# Designing a minibinder against a DUF5666 protein

The target was a DUF5666 domain-containing protein from Actinomadura.

Target sequence: MKRKDGFHLATWQRGKITAVSATGVTVRSDDGVSWTWTSDGKTRVRKNGEKSSLKGLASGDQVLVAGERSGGTRTARLIRVPKHR

Starting binder sequence: DPYLPPGEVEVGPDADDVDVRAGFRRGGVRLSEPVLRALRDPRALRRFRREVRYLRRLVLSDDVPDRSLDRFARALDALERALARALERLAQ

The two are predicted to dock like this:
């Protein structure tokens, strides 16, 4: 995604997955913020230190999501579930 | 217990300076309201700075280059430097 002169919105959230769909995940952080993240074929998913995909994610998973926002859409570039706990 | 509030930052491609204290539209940094609330307390500010460094490490831990993740990491670098400067000012 391009913004004028290289400016961009780096966006992140740490929390619990509350919904998984074919196109992304909804995450709720401890402060009550709930954001829906769109995922695409370039989104990297890592679960327990291994490569995964949206199909490997479940409601209840604790995650860190890093990505970018354009308008009202947050696109995940990295979704990471740490080792079990 | 570390807490990383959800957030976002918008910075230029060569982000050197980011003024975090004013919560700014002008400095090229936009912080979410939860992040802005965290910045009022020096202990929360130190904790947030540590979490930003950790987030940057996680984003860069993949062995495959990614231009978007590189830009993300640069934005986090700018944010971390701004947090360090804010902590220095509070120490006066």

All structures and binding outcomes here were predicted by computation, and none was measured.

## The first strand and the loops

Trial 1 made Glu10Leu + Val11Asn in the first strand of the starting design, which served as the initial reference. Binder Glu10 had rested against target Phe7 and Leu9, while Val11 had grazed target Gly6, Phe7 and His8. The model said the pair weakened the interface, and it was dropped. The variant could not be placed reliably on the target. Asparagine suits a strand less well than valine does, a possible cause, but neither substitution was tried alone.

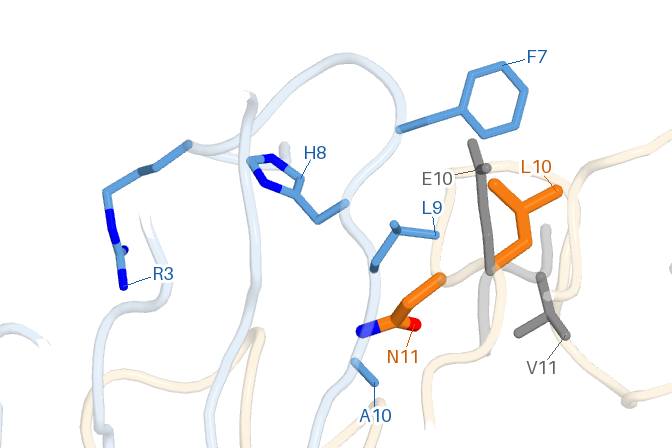
Glu10Leu + Val11Asn near target Phe7, His8 and Leu9, with old side chains in gray, new ones in orange and target residues in blue. The close-ups each come from a single predicted structure, whose polar contacts are dashed; the text goes by what most predictions agree on, which may be fewer bonds.

Trial 2 made Gly12Ser + Arg26Gly. Binder Gly12, in a loop, had brushed target Phe7, and Arg26, in the first helix, had no stable partner on the target. The pair was expected to improve binding, and the variant became the reference. Neither new residue held a consistent contact with the target, so the contacts did not explain the gain.

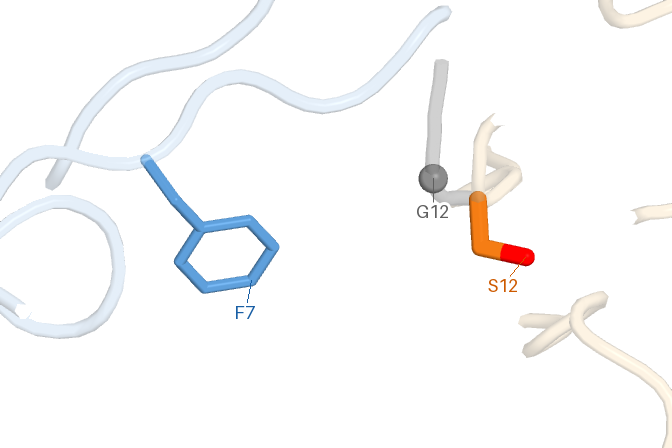
Gly12Ser beside target Phe7.

Trial 3 made Glu8Met + Pro65Ser. Binder Glu8, in the strand, had lain against target Leu9 and Thr11, with a hydrogen bond to Thr11 and a salt bridge to Arg69. The backbone of binder Pro65, in a loop, had hydrogen-bonded to target Arg44. The predicted effect on binding was strongly negative, and the reference stood. Neither replacement kept a lasting contact, and binder Phe72 left target Trp12. Methionine cannot reproduce glutamate's polar bonds, and serine may have loosened the loop, so either could have contributed.

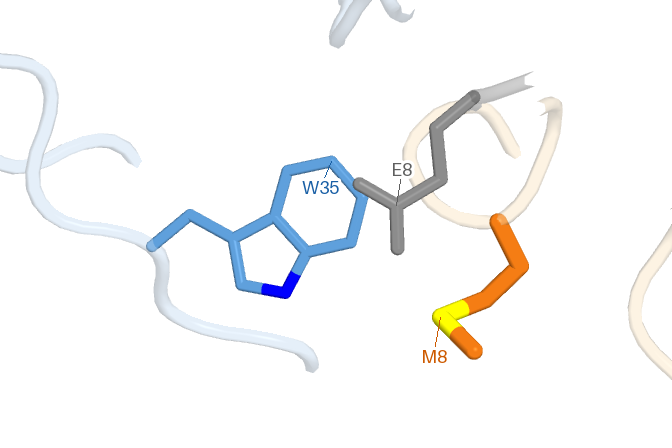
Glu8Met with target Trp35, the old binder superimposed on the new pose.

## The third and fourth helices and nearby loops

Trial 4 made Tyr54Ile + Leu55Ile in the third helix. Binder Tyr54 had just reached target Arg14, and Leu55 had sat against target Trp12 and Leu64. The model said the pair greatly weakened the interface, and it was discarded. Ile54 had no steady partner, and Ile55 kept only Trp12. The binder shifted, bringing its Val59 onto target His8, Ala10 and Glu68, but parting its Glu10, Glu51 and Leu58 from target Leu9, Arg14 and Leu64, respectively. Adjacent β-branched residues may have fitted this helix poorly.

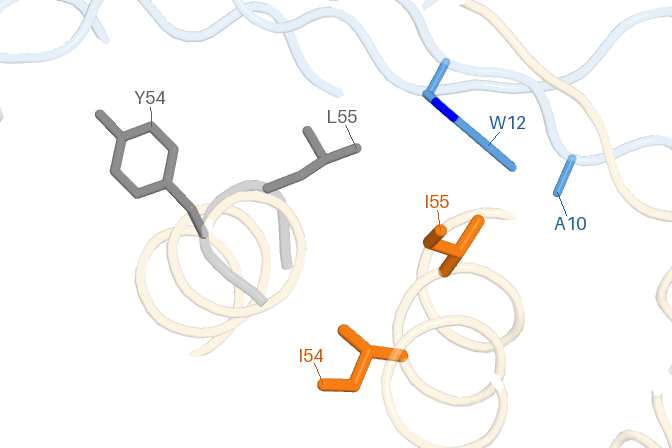
Tyr54Ile + Leu55Ile near target Ala10 and Trp12, the old binder superimposed on the new pose.

Trial 5 made Pro5Arg + Val59Thr. The backbone of binder Pro5, in the opening loop, had hydrogen-bonded to target Trp12, and Val59, in the third helix, had lightly touched target Ala66 and Leu78. The pair was expected to weaken binding severely and was not kept. No reliable bound arrangement emerged. Losing proline's rigidity or adding a hydroxyl near nonpolar target residues could have been responsible.

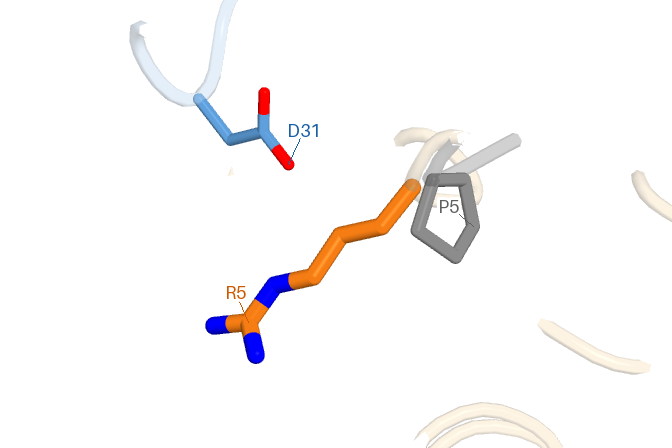
Pro5Arg with target Asp31.

Trial 6 made Leu69Val in the fourth helix, where the leucine had leaned on target Arg77. The computed effect on binding was strongly negative, so leucine stayed. Valine met target Arg44 instead. Binder Leu58 left target Leu64, and both Leu58 and Ser61 lost hydrogen bonds to target Arg80. New contacts from binder Val9 to target Ala10 and binder Tyr54 to target Arg80 did not compensate. The shorter, β-branched side chain probably changed how the helices sat on the target.

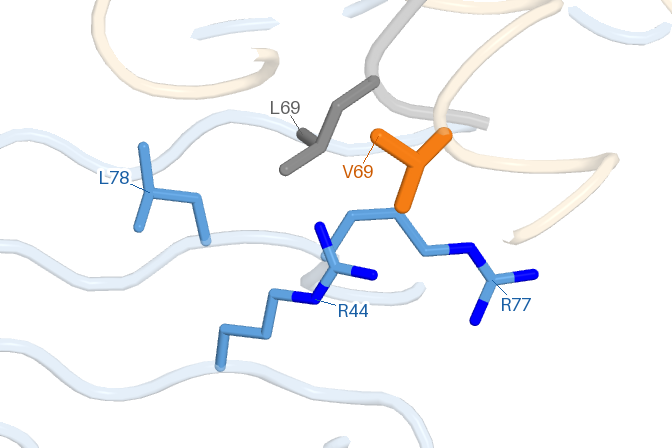
Leu69Val among target Arg44, Arg77 and Leu78.

Trial 7 made Glu51Met in the third helix, where the glutamate had formed a salt bridge with target Arg14. The model said this greatly strengthened the interface, and the variant became the reference. Met51 settled against target Trp12 as the binder shifted. Binder Leu31 also reached that tryptophan, Leu55 met target Ala10, and the backbone of binder Gly7 bonded to target Thr11. Binder Leu55 and Leu58 left target Leu64, and Leu58 lost its bond to target Arg80. Covering the large indole ring with nonpolar side chains was probably worth more than the salt bridge, since charged groups pay a price for shedding water.

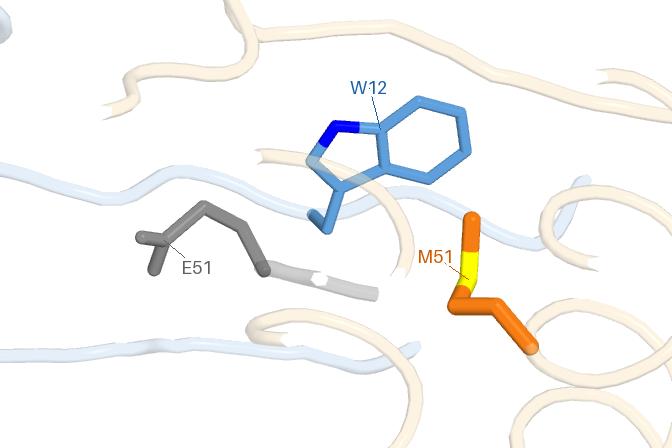
Glu51Met beside target Trp12, the old binder superimposed on the new pose.

Trial 8 made Met51Leu + Asp62Ala. Binder Met51 had rested on target Trp12, and Asp62, in the loop after the third helix, had formed a salt bridge with target Lys42. The pair was expected to weaken binding and was dropped. Neither new residue stayed in contact with the target, and this trial alone could not apportion the loss.

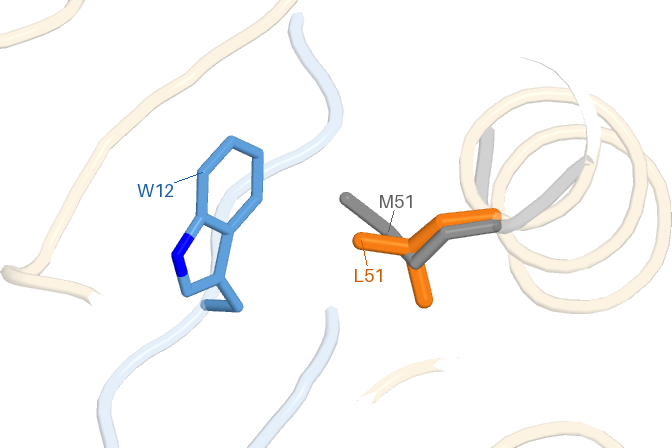
Met51Leu, from the paired substitution, beside target Trp12.

Trial 9 made Met51Leu alone, again replacing the side chain that lay on target Trp12. The predicted effect on binding was negative, and methionine was retained. Leucine again held no stable contact, so this substitution was harmful even with binder Asp62 present. Being nonpolar was apparently not enough: methionine's longer, flexible chain probably reached the ring where branched leucine could not.

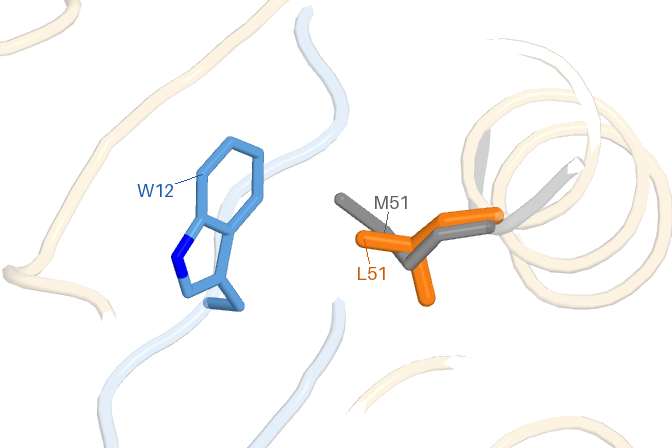
Met51Leu alone beside target Trp12.

Trial 10 made Pro13Asn + Leu69Glu. Binder Pro13, in a loop, had touched target Gly6, and Leu69 in this reference had nestled among target Arg44, Arg46 and Leu78. The model said the pair weakened the interface, and the reference stood. Asn13 only grazed target Lys4. Glu69 kept leucine's neighbours and added salt bridges to the arginines, while binder Asp70 paired with target Arg80. However, binder Gly7 lost its bond to target Thr11, and binder Leu58 left target Arg77 and Leu78. These losses may have outweighed the new charge pairs, though either substitution could have caused them.

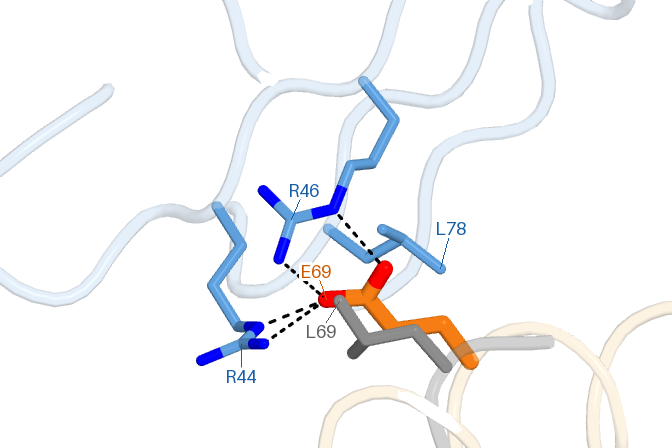
Leu69Glu among target Arg44, Arg46 and Leu78.

Trial 11 made Asp62Trp + Leu69Phe. Binder Asp62 had paired with target Lys42, and Leu69 had contacted target Arg44, Arg46 and Leu78. The substitutions were expected to weaken binding and were discarded. Trp62 merely brushed the lysine, Phe69 kept Arg44 and Leu78 but not Arg46, and binder Leu58 again left target Arg77 and Leu78. The lost salt bridge, the added aromatic bulk or both could have been to blame.

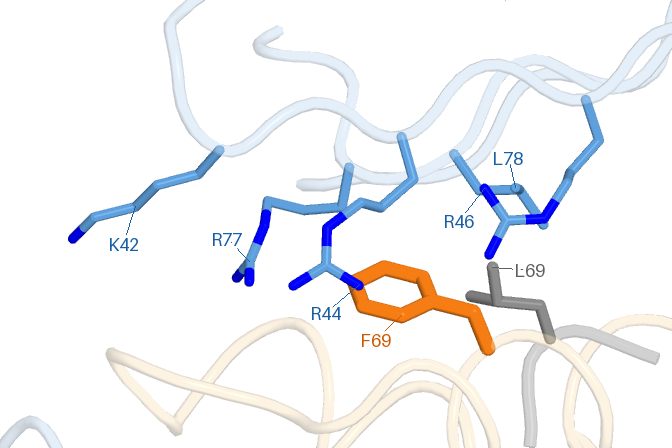
Leu69Phe with target Lys42, Arg44, Arg46, Arg77 and Leu78.

## Around target Trp12

Trial 12 made Phe48Ser in the third helix, where the phenylalanine had only skimmed target Trp12. The modelled effect on binding was negative, so phenylalanine stayed. Serine made no lasting contact, and binder Leu31 left the tryptophan as binder Phe24 arrived. Phe48 may have mattered mainly by holding its neighbours in place.

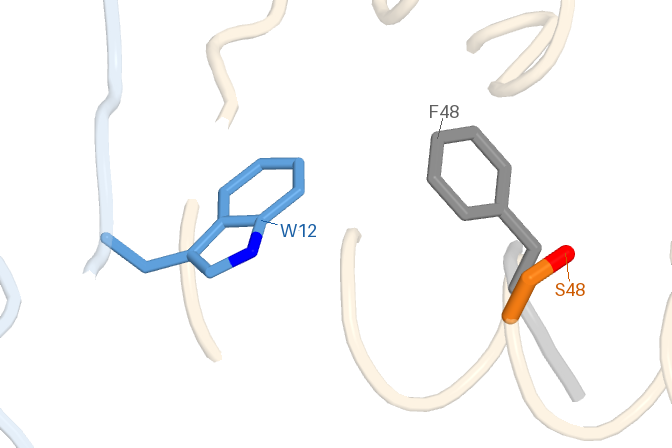
Phe48Ser near target Trp12.

Trial 13 made Gly7Val in the strand. The glycine's backbone had hydrogen-bonded to target Thr11 and to the backbone of target Trp12. The model said the substitution greatly weakened the interface, and it was rejected. Valine kept the Thr11 bond and touched Trp12, but lost the backbone pairing. Binder Pro5 and Leu31 also lost their hold on Trp12, and Pro6 left target Asp31. New contacts from binder Glu8 to target Arg69 and Arg74, and from binder Leu76 to the tryptophan, did not compensate. The close approach of the strands probably left too little room for valine.

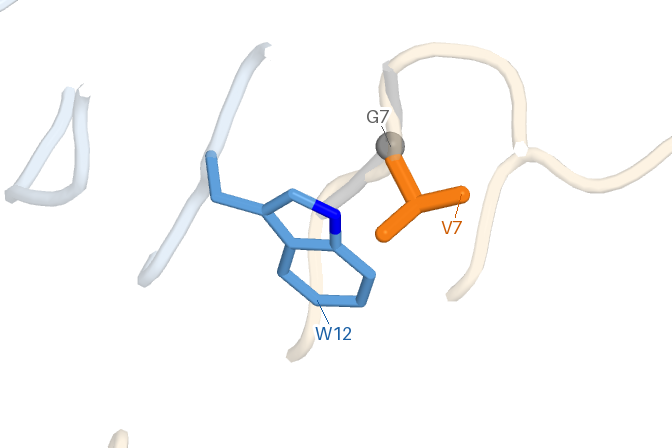
Gly7Val beside target Trp12.

## Around target Leu78 and His8

Trial 14 made Leu58Met in the third helix, where the leucine had lain against target Arg77 and Leu78. It was expected to leave binding about as it was, and the reference stood. Methionine kept the same partners, suggesting that either similarly sized nonpolar side chain could serve.

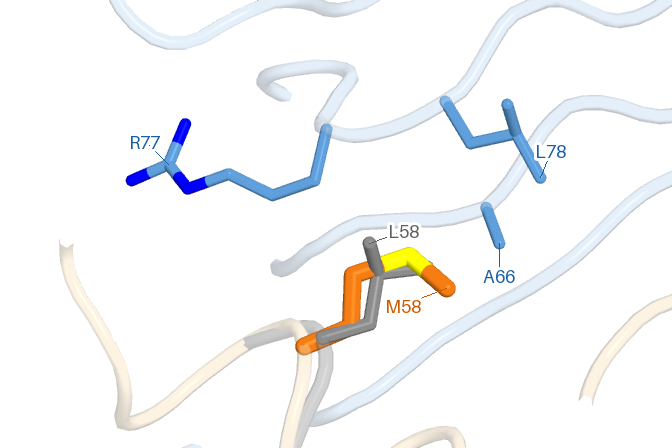
Leu58Met near target Ala66, Arg77 and Leu78.

Trial 15 made Val11Leu + Val64Pro. Binder Val11, in the strand, had paired backbones with target His8 and touched both His8 and Ala10. The backbone of binder Val64, in a loop, had bonded to target Arg44. The predicted effect on binding was roughly neutral, and the pair was not adopted. Those contacts all survived, while binder Pro13 gained target Phe7 and binder Val59 left target His8 and Ala10. Both positions probably tolerated the change because their hydrogen bonds came from the backbone.

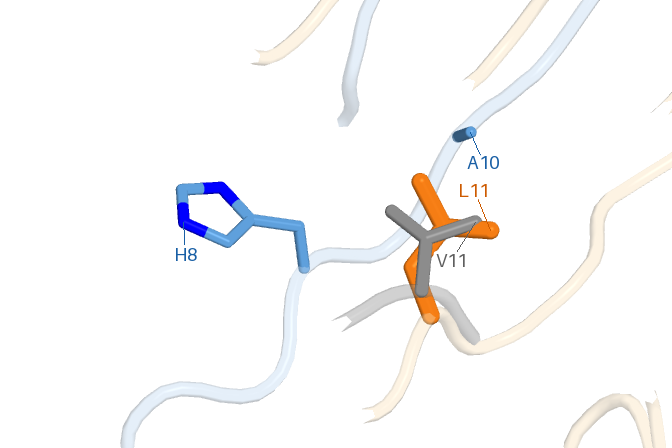
Val11Leu beside target His8 and Ala10.

Trial 16 made Leu60Ile in the third helix, where the leucine had rested on target His8. The model said this left the interface essentially intact, and the reference was kept. Isoleucine still met the histidine, although binder Leu58 lost target Arg77. The site apparently accepted either isomer.

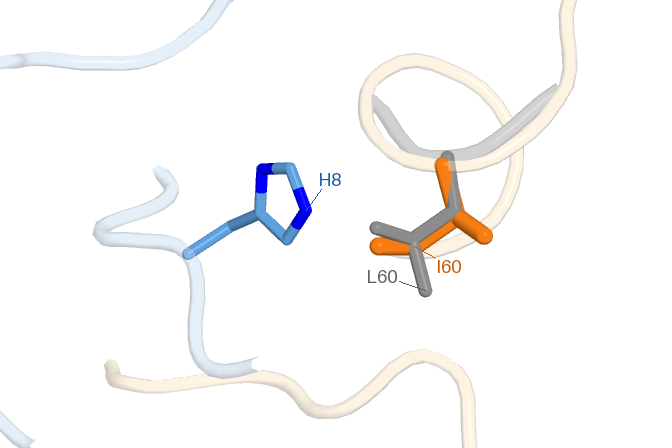
Leu60Ile beside target His8.

## The whole interface

The best design came from trial 7 and carried Gly12Ser + Arg26Gly + Glu51Met. It was predicted to bind far better than the starting design, with a confidently modelled interface.

Final binder sequence: DPYLPPGEVEVSPDADDVDVRAGFRGGGVRLSEPVLRALRDPRALRRFRRMVRYLRRLVLSDDVPDRSLDRFARALDALERALARALERLAQ

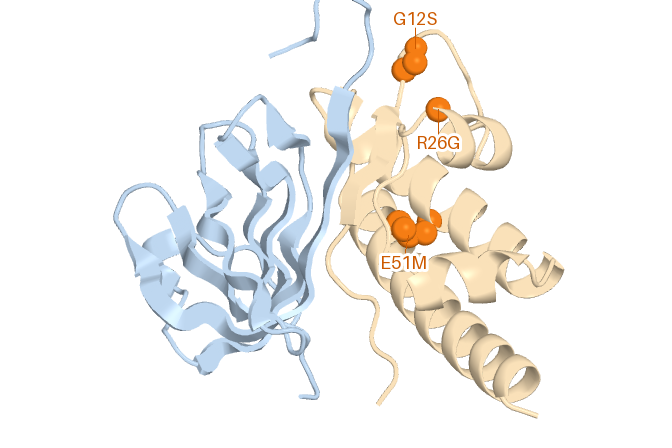
The final complex, with the target in pale blue, the binder in pale orange and side chains that differ from the start as orange spheres.

The predictions favored a binder strand that paired its backbone, through Gly7, Val9 and Val11, with target Trp12, Ala10 and His8. Glycine suited binder position 7, while position 11 accepted valine or leucine. They also favored nonpolar cover for target Trp12 from binder Met51, Leu31 and Leu55, with Phe48 nearby. At position 51, methionine outperformed both glutamate and leucine.

Near target Arg44, Arg46 and Leu78, the favored binder had leucine at 69 and leucine or methionine at 58. Its acidic residues met the target's positive charges: binder Glu8 with target Arg69, Asp62 with Lys42, and Asp66 with Arg44 and Arg46, though none was substituted alone. Leucine or isoleucine served at binder position 60, against target His8.

The predictions argued against valine at binder positions 7 and 69 and serine at 48. Less certainly, because the substitutions came in pairs, they argued against glutamate or phenylalanine at 69, isoleucines at 54 and 55, and replacing the loop prolines at 5, 13 and 65.